The target is a methyltransferase domain-containing protein from Paenibacillus.

Target sequence: MNHFGEARKQETEYHEVFYRETELFTPGTWLAKPVKTVMNLLQDFTQGEPIHVLDLGCGVGRNSIPIAQVVKPAGGSVVCVDLLPIATQKLEQYANQYEVQSVIQPVVADVEHYEIAQHAYDYIVACSCLEHVSNLAAFQAVVKRMIRGTREQGINCILINTEVVEYDMELDEQRPGVIELPLKTDETIHLLKELYRDWDIRIVRVIPQCIAEKKNGRAIEFRGNWLTFAAQQRISHSEDNQL

Starting minibinder: MKKKRKKIKIKIKRDGIYLTVYAYKDDDGELQVEVYSNIRIDAAEVFLDIMDDFLDGDPDDVLDILSDLLDEDEDEDDIEIEIDDDNLYIRIKR

Computed backbone of the complex, before any changes:
């Protein structure tokens, strides 16, 4: 099995077990709350108008469900894409439980091959998603589809783990992290700034993080740089002239 | 010779989440923030969210406040901050 296949297998196994065993919004877990930055950016949209959102790599709906609660009163929508059928099955159950099923559309798909309708979304979120595609060309292709899928003044929010390594605490050894797409932080920032060069860059934030965990009975740290990137599309000059 | 550098250590124990955060200025004067946690995925965002609750601001304000605290030239002492479910404690270490 090649690097991508091995990394995809490990990521899939972790998430399937975690989603089976952990309820959405459980305190003390990473499902406890939506991502603050994701919800803050949602507040930039005009209250009372329909907001159409795409959540790439949605999982069981940690961001999708709270977003749906915000956009439901004005008739918005949230399209929720995840690779894992168990994730979208649980998302559907939670959408019913939280009374947002009317605005939630779950989709089982690989984001690398997912077609995004042009100018369809006000807000596109990719949280812990793009570092799981097969290569950098695929990463660029997904981002270009997100760009084309975004309405005027729309926002893209991308949160990704870069510079991923594993540290074995018992052996005091560092080794390459098992991630589908190993990304370097500065190169990723440069690439995103180039792809979004015609947009207003709202956020570029990097915070190193070390996550203590057990893997096969051994104490390890997953280390990486948490990169948060957000950009907003500019107003078209031709539309500025219309009444 | 070597100048002692002011450091901030923040320990958070809330709702089953454990975070240890180190903040300092590097040799170029740039703010460095490192987050250690038991929370997989987005520990950095969880840190910013918890701090934002205490500072009544937004995540970018958290980093600015840490940077300002580290720039106080008259106080070279390390700062330790402990946050639990109910309290925030600040200690100055010499």
């Amino acid at each position: 099995m090649n690097h991508f296949g091995e990394a995809r297998k490990q990521e899939t196994e972790y998430h399937e077990v975690f989603y089976r065993e952990t309820e959405l919004f459980t305190p003390g877990t990473w499902l406890a709350k939506p991502v603050k930055t994701v919800m803050n950016l949602l507040q930039d949209f005009t209250q009372g108008e329909p907001i159409h959102v795409l959540d790439l790599g949605c999982g069981v709906g940690r961001n999708s469900i709270p977003i749906a609660q915000v956009v439901k009163p004005a008739g918005g929508s949230v399209v929720c894409v995840d690779l894992l059928p168990i994730a979208t099955q649980k998302l559907e159950q939670y959408a019913n439980q939280y009374e947002v099923q009317s605005v939630i559309q779950p989709v089982v798909a690989d984001v690398e091959h997912y077609e995004i309708a042009q100018h369809a979304y006000d807000y596109i979120v990719a949280c812990s998603c793009l570092e799981h595609v097969s290569n950098l060309a695929a990463f660029q292709a997904v981002v270009k589809r997100m760009i084309r899928g975004t309405r005027e003044q729309g926002i893209n929010c991308i949160l990704i783990n870069t510079e991923v390594v594993e540290y074995d605490m018992e052996l005091d050894e560092q080794r390459p992290g098992v991630i589908e797409l190993p990304l370097k932080t500065d190169e990723t920032i440069h690439l995103l700034k180039e792809l979004y060069r015609d947009w207003d860059i709202r956020i570029v934030r990097v915070i190193p993080q070390c996550i203590a965990e057990k893997k096969n009975g051994r104490a390890i740290e997953f280390r990486g740089n948490w990169l948060t990137f957000a950009a907003q599309q500019r107003i078209s000059h031709s539309e500025d002239n219309q009444l | 010779m070597k100048k002692k550098r002011k450091k901030i250590k923040i320990k958070i124990k809330r709702d089953g989440i454990y975070l240890t955060v180190y903040a300092y200025k590097d040799d170029d004067g740039e703010l460095q923030v490192e987050v250690y946690s038991n929370i997989r995925i987005d520990a950095a965002e969880v840190f910013l969210d918890i701090m934002d609750d205490f500072l009544d601001g937004d995540p970018d304000d958290v980093l600015d406040i840490l940077s300002d605290l580290l720039d106080e030239d008259e106080d070279e002492d390390d700062i330790e901050i402990e946050i639990d479910d109910d309290n925030l404690y600040i200690r100055i270490k010499r």

Every structure and effect described here comes from a computational prediction of the interface, not from measurement.

## Mutant 1: V33Q and D42S

Binder Val33, on strand 3, only grazes target Ile207 and Pro208, while loop residue Asp42 forms a salt bridge with target Arg62 and rests against Trp226. For this mutant, predicted affinity declines sharply. Ser42 hydrogen-bonds to Arg62, and Gln33 meets Ile207. Losing the charge pair is a plausible cause, though neither edit is tested alone. The starting design remains the current lead.

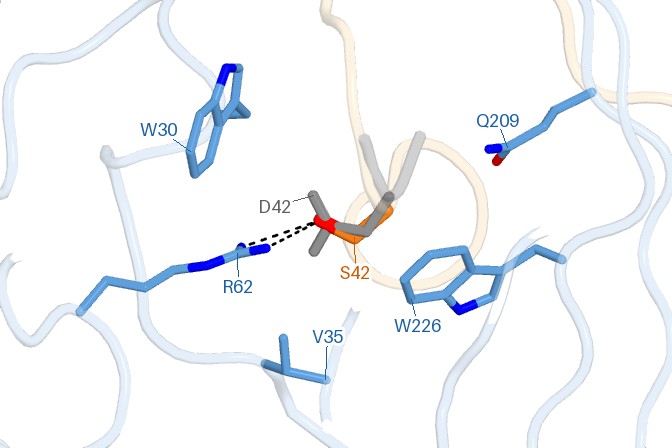
D42S near target Arg62 and Trp226, with the old side chain gray, the new one orange and target residues blue. Dashes in these pictures mark polar contacts in a single prediction; the description keeps to bonds found in a majority of the models.

## Mutant 2: E34T, I41V and A44P

Binder Glu34 brushes target Pro208. Loop residue Ile41 touches target Trp30 and Trp226, Ala44 in helix 1 touches Ile207 and Trp226, and both backbones hydrogen-bond to target Gln209. So here's the deal with this mutant: it is predicted to bind better, and it becomes the current lead.

Thr34 settles against Pro208, Val41 keeps its predecessor's contacts, and Pro44 trades the hydrogen bond for packing against Gln209. Proline may stiffen the start of the helix, but the gain belongs to the three edits together.

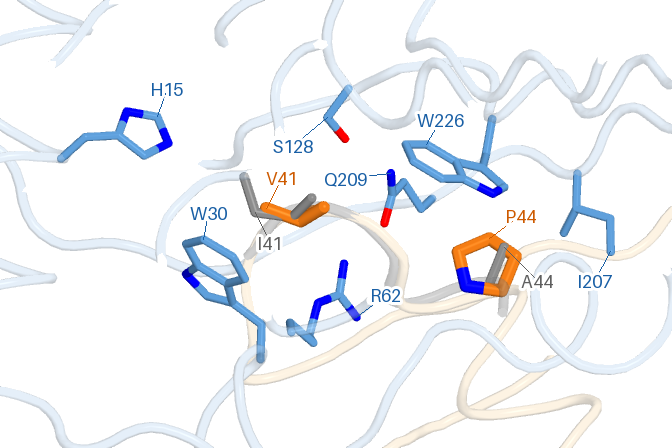
I41V and A44P among target Trp30, Ile207, Gln209 and Trp226.

## Mutant 3: E45I

In helix 1, binder Glu45 lies against target Val35, Leu159 and Trp226, hydrogen-bonds to Thr37 and pairs with Arg205. When E45I is introduced into the current lead, predicted binding is greatly weakened. Isoleucine keeps the packing but loses the polar links, and binder Asp49 loses its salt bridges too. This site seems to need polar chemistry as well as bulk, and Glu45 stays.

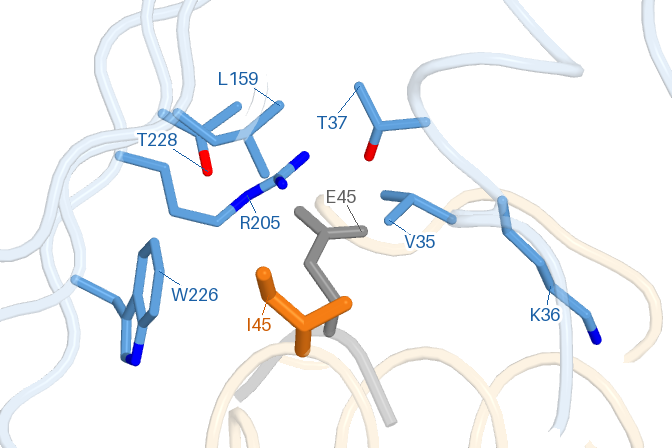
E45I facing target Val35, Thr37, Leu159, Arg205 and Trp226.

## Mutant 4: D60E

Binder Asp60, in helix 2, forms a salt bridge with target Arg205. For the D60E mutant, computed affinity holds steady. Glutamate makes the same bridge, suggesting that either acid can reach the flexible arginine. The current lead is unchanged.

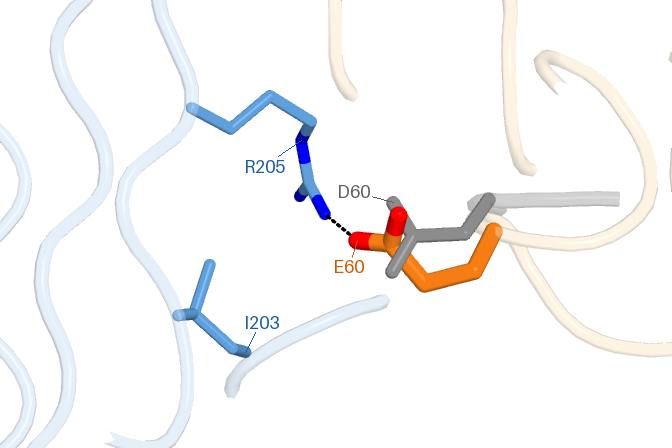
D60E beside target Ile203 and Arg205.

## Mutant 5: Y36H

On strand 3, binder Tyr36 leans on target Cys210. The Y36H mutant is expected to bind about the same. Histidine preserves the contact, and binder Pro59 now touches target Lys36. A smaller ring apparently suffices, but the edit is not carried forward.

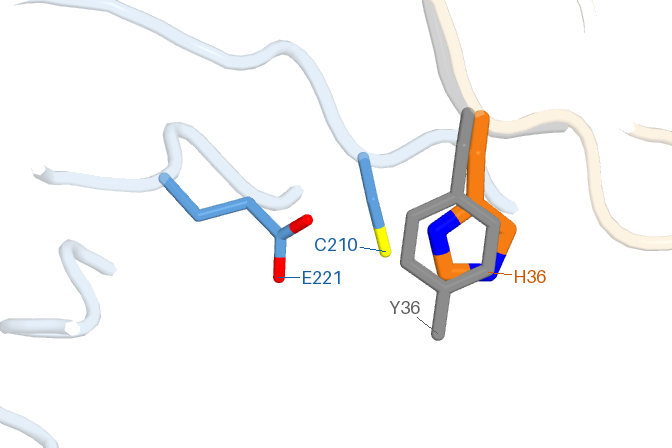
Y36H near target Cys210 and Glu221.

## Mutant 6: L48I, D49E and D52N

Along binder helix 1, Leu48 touches target Arg205 and Ile207, Asp49 pairs with target Lys33 and Lys36, and Asp52 also pairs with Lys36. When these edits enter the current lead, modelled binding is weakened.

Ile48 no longer reaches Arg205, Glu49 bridges only to Lys33, and Asn52 has no lasting contact. Lost charge pairing at Lys36, poorer packing or both could be responsible. All three edits are dropped.

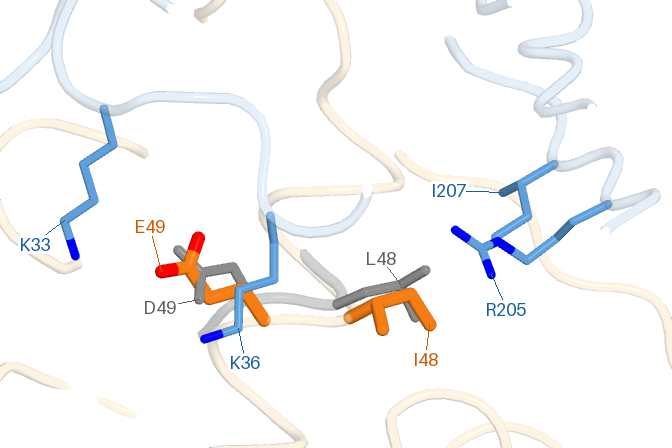
L48I and D49E with target Lys33, Lys36, Arg205 and Ile207.

## Mutant 7: P44R

Binder Pro44 nestles among target Ile207, Gln209 and Trp226. For P44R, predicted affinity falls steeply. The mutant cannot be placed reliably on the target, so its contacts are unknown. A long, charged side chain probably fits badly in a spot that accepts compact alanine or proline. Pro44 stays.

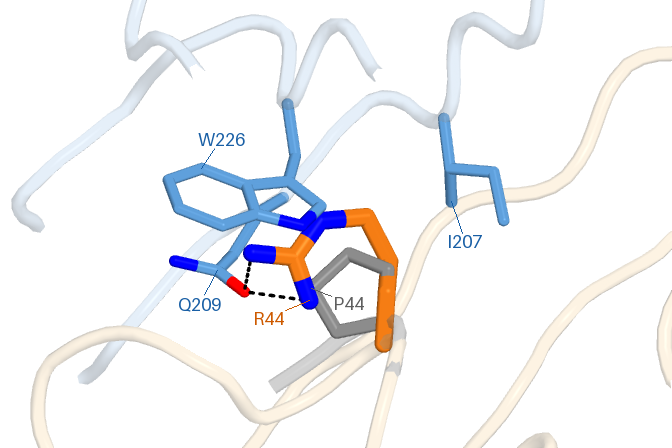
P44R with target Ile207, Gln209 and Trp226.

## Mutant 8: I39K

Binder Ile39, in the loop after strand 3, touches target Thr29. Here's the deal with I39K: it is predicted to bind better, and it becomes the current lead.

Lys39 hydrogen-bonds to the backbone of target Gly28, which an isoleucine side chain cannot do, and this may explain the gain. Other contacts shift as well: binder Glu45 gains a hydrogen bond to target Trp226, while binder Asp15 and Ala43 lose backbone bonds to target Gly28 and Gln209, respectively.

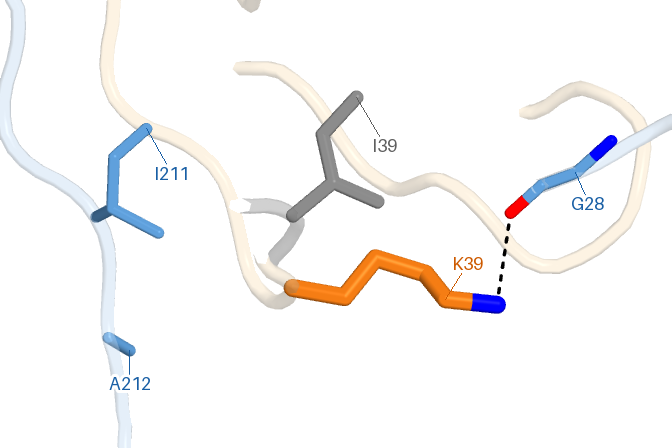
I39K near target Gly28, Ile211 and Ala212, with the old binder laid onto the new pose.

## Mutant 9: D15H and E45L

Binder loop residue Asp15 now touches target Pro27, while Glu45 contacts target Val35 and hydrogen-bonds to Trp226. With both edits in the current lead, computed binding is weakened. His15 keeps the Pro27 contact, and Leu45 touches target Val35 and Leu159 but loses Trp226. The parallel with E45I points to the missing carboxylate, although D15H may contribute. Neither edit is kept.

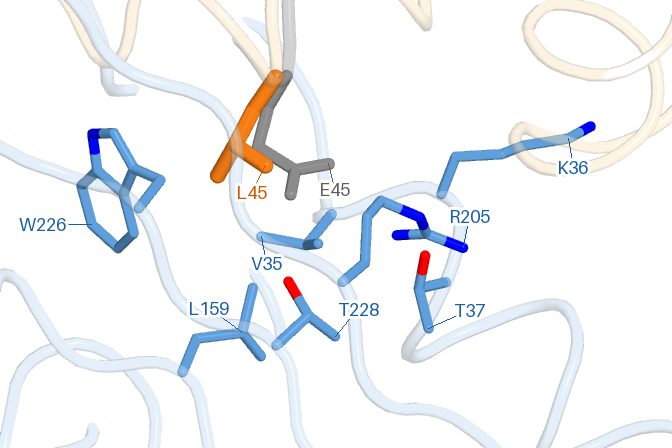
E45L among target Val35, Leu159 and Trp226.

## Mutant 10: S37M, G57L and L63W

Binder Ser37 pairs backbone to backbone with target Cys210 and Ala212, loop residue Gly57 has no stable partner, and Leu63 in helix 2 rests on target Arg205. For this mutant, predicted affinity drops sharply.

Met37 keeps the strand pairing, Leu57 finds no partner, and Trp63 lies against target Ile207. Binder Leu48 loses Ile207, and Asp60 loses its bridge to Arg205. The bulky tryptophan may displace its neighbours, but the other edits cannot be cleared. The current lead stands.

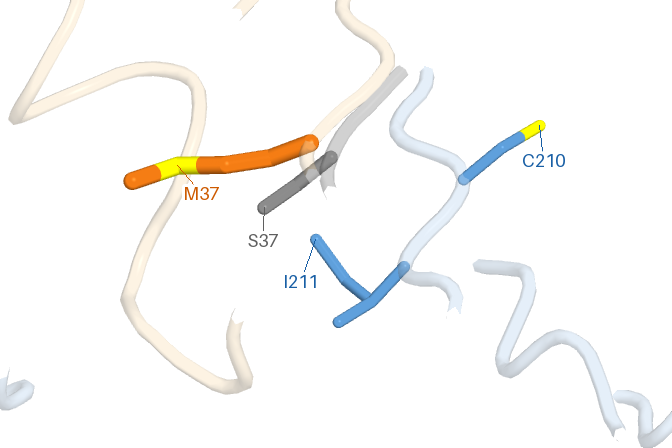
S37M beside target Cys210 and Ile211.

## Mutant 11: K2S

Binder Lys2, in the N-terminal loop, has no persistent contact with the target. The K2S mutant is modelled to bind about as well as the current lead. Serine makes no lasting contact either, which likely explains the result. The edit is left behind.

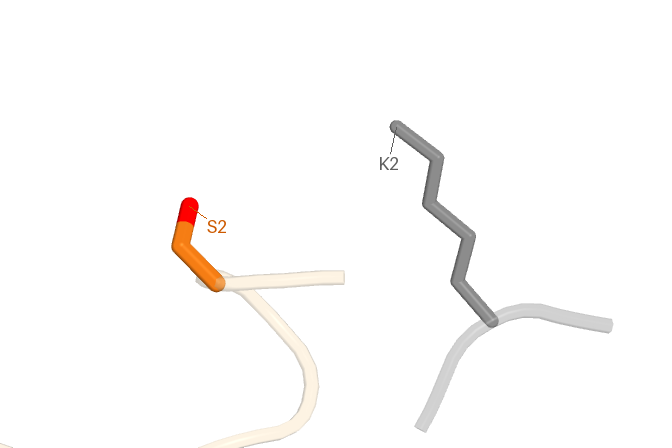
K2S, with the old binder laid onto the new pose and no target residue close enough to draw.

## Mutant 12: G57A and D60E

Binder Gly57 has no regular target contact, and Asp60 pairs with target Arg205. When these edits are introduced, predicted binding is improved, and both join the current lead.

Ala57 stays unengaged, Glu60 keeps the bridge, and binder Ala43 regains its backbone bond to target Gln209. D60E alone is neutral in an earlier background, so alanine may steady the loop, or the edits may cooperate. Their own contacts do not explain the gain.

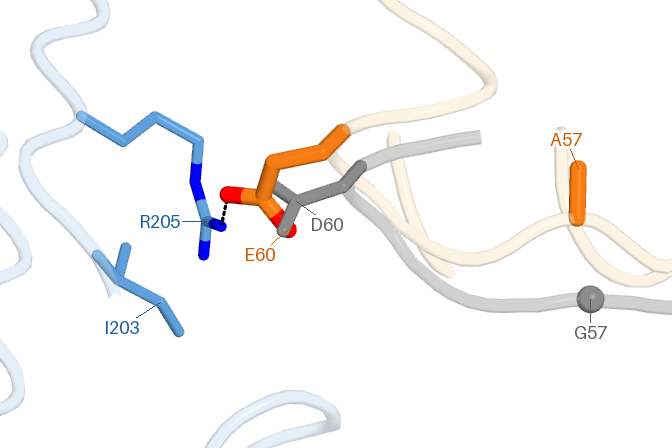
D60E and G57A, with target Ile203 and Arg205.

## Mutant 13: K6R and S37A

Binder loop residue Lys6 has no steady partner, while Ser37 bonds to target Cys210 and Ala212. For this mutant, expected affinity holds steady. Arg6 adds no contact and Ala37 keeps both bonds, presumably because they need only backbone atoms. The edits are not adopted.

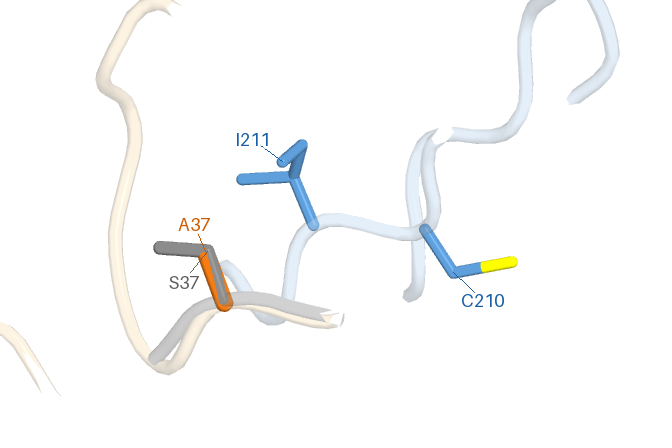
S37A next to target Cys210 and Ile211.

## Mutant 14: D52S and D58T

Binder Asp52 pairs with target Lys36, and loop residue Asp58 hydrogen-bonds to target Asn40. So here's the deal with this pair: predicted binding is about the same. Ser52 only skims Lys36 and Thr58 loses Asn40, but binder Asp49 picks up a bridge to Lys36, which may compensate. The current lead keeps both aspartates.

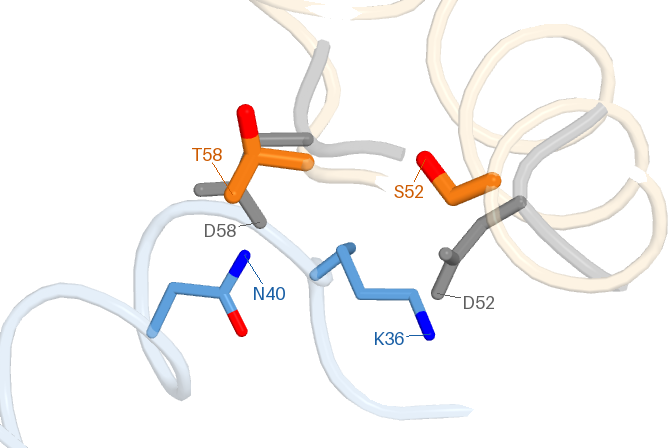
D52S and D58T near target Lys36 and Asn40.

## Mutant 15: I17V, S37A and I50V

Binder Ile17, on strand 2, touches target Gly28, Ser37 pairs with the target strand, and Ile50 in helix 1 has no stable target contact. When these edits enter the current lead, computed binding is essentially unchanged. Val17 still reaches Gly28, Ala37 keeps the pairing, and Val50 remains unengaged. Such small trims appear tolerated, but none is retained.

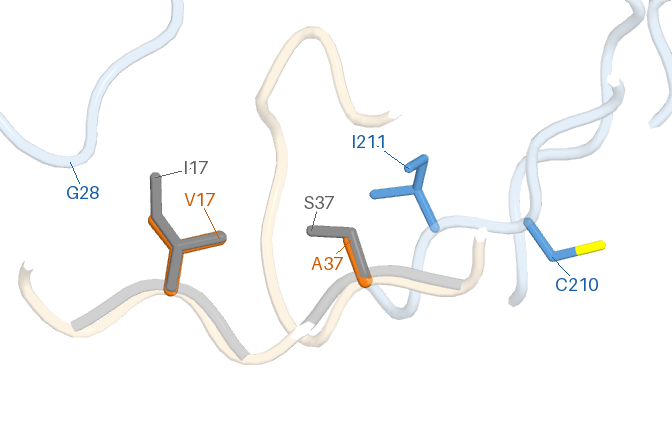
S37A and I17V with target Gly28, Cys210 and Ile211.

## Mutant 16: L48K

Binder Leu48 sits against target Ile207. For L48K, predicted affinity declines. Lysine makes only glancing contact with target Thr37, Ile207 and Thr228. It probably gives up useful hydrophobic packing, and its charge may be unwelcome near target Arg205. Leu48 stays.

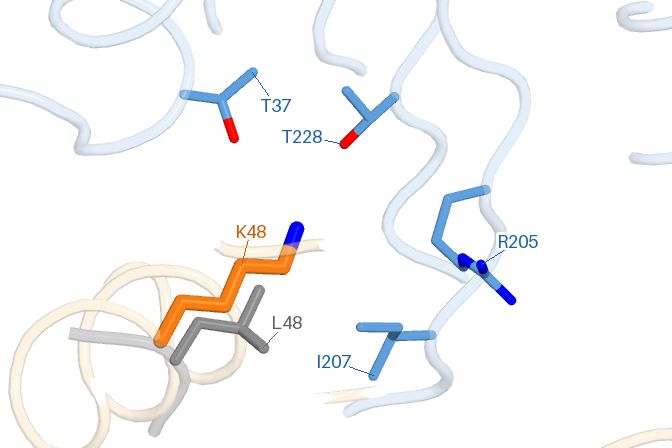
L48K among target Thr37, Arg205, Ile207 and Thr228.

## Mutant 17: I17V, S37A and D73I

Binder Ile17 touches target Gly28, Ser37 bonds to target Cys210 and Ala212, and loop residue Asp73 has no consistent partner. This mutant is predicted to bind about the same. Val17 and Ala37 preserve those contacts and Ile73 adds none, which fits the neutral result. The edits are not kept.

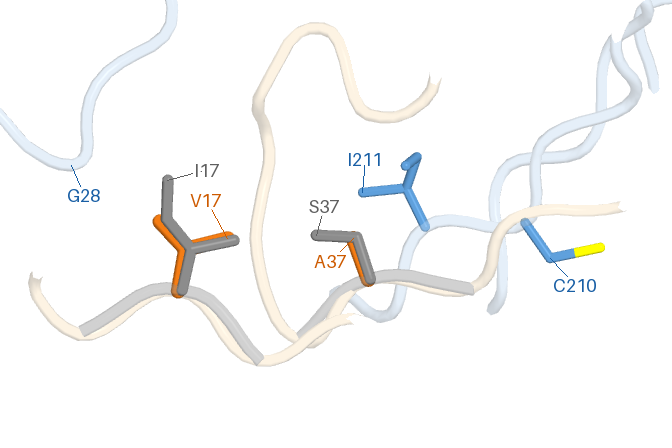
S37A and I17V beside target Gly28, Cys210 and Ile211.

## What the predictions favor

The best design is mutant 12, which carries E34T, I39K, I41V, A44P, G57A and D60E. It is predicted to bind far better than the start, and its interface is modelled with confidence.

Final sequence: MKKKRKKIKIKIKRDGIYLTVYAYKDDDGELQVTVYSNKRVDAPEVFLDIMDDFLDADPEDVLDILSDLLDEDEDEDDIEIEIDDDNLYIRIKR

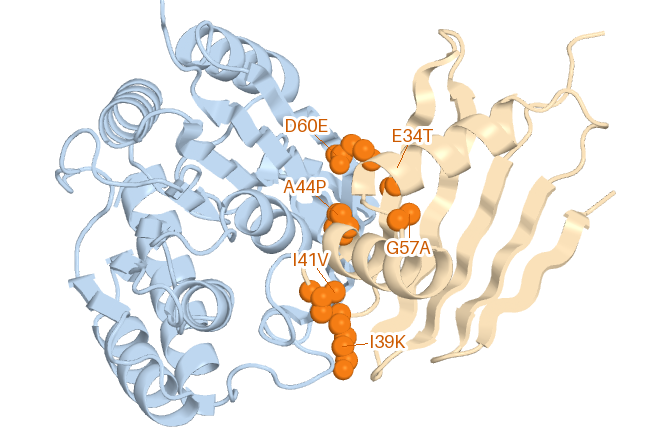
The whole final complex, with the target pale blue, the binder pale orange and side chains that differ from the start as orange spheres.

The predictions favor a binder strand whose positions 35 and 37 pair through the backbone with target Pro208, Cys210 and Ala212. Serine or alanine serves at 37, and tyrosine or histidine at 36. In the following loop, lysine is preferred to isoleucine at 39, although its bond to target Gly28 does not persist in the final model. The hydrophobic surface around target Ile207 and Trp226 suits a compact residue such as proline at binder position 44, with leucine at 48.

Acidic binder residues surround this patch: Glu45 hydrogen-bonds to target Trp226, while Asp42, Asp49, Asp52 and Glu60 pair with target Arg62, Lys33, Lys36 and Arg205, respectively. Asp52 seems dispensable when Asp49 takes over its partner.

The predictions disfavor arginine at binder position 44, an aliphatic residue at 45 and lysine at 48. Removing the acid at 42 or placing tryptophan at 63 also looks risky, though that evidence comes only from combined edits.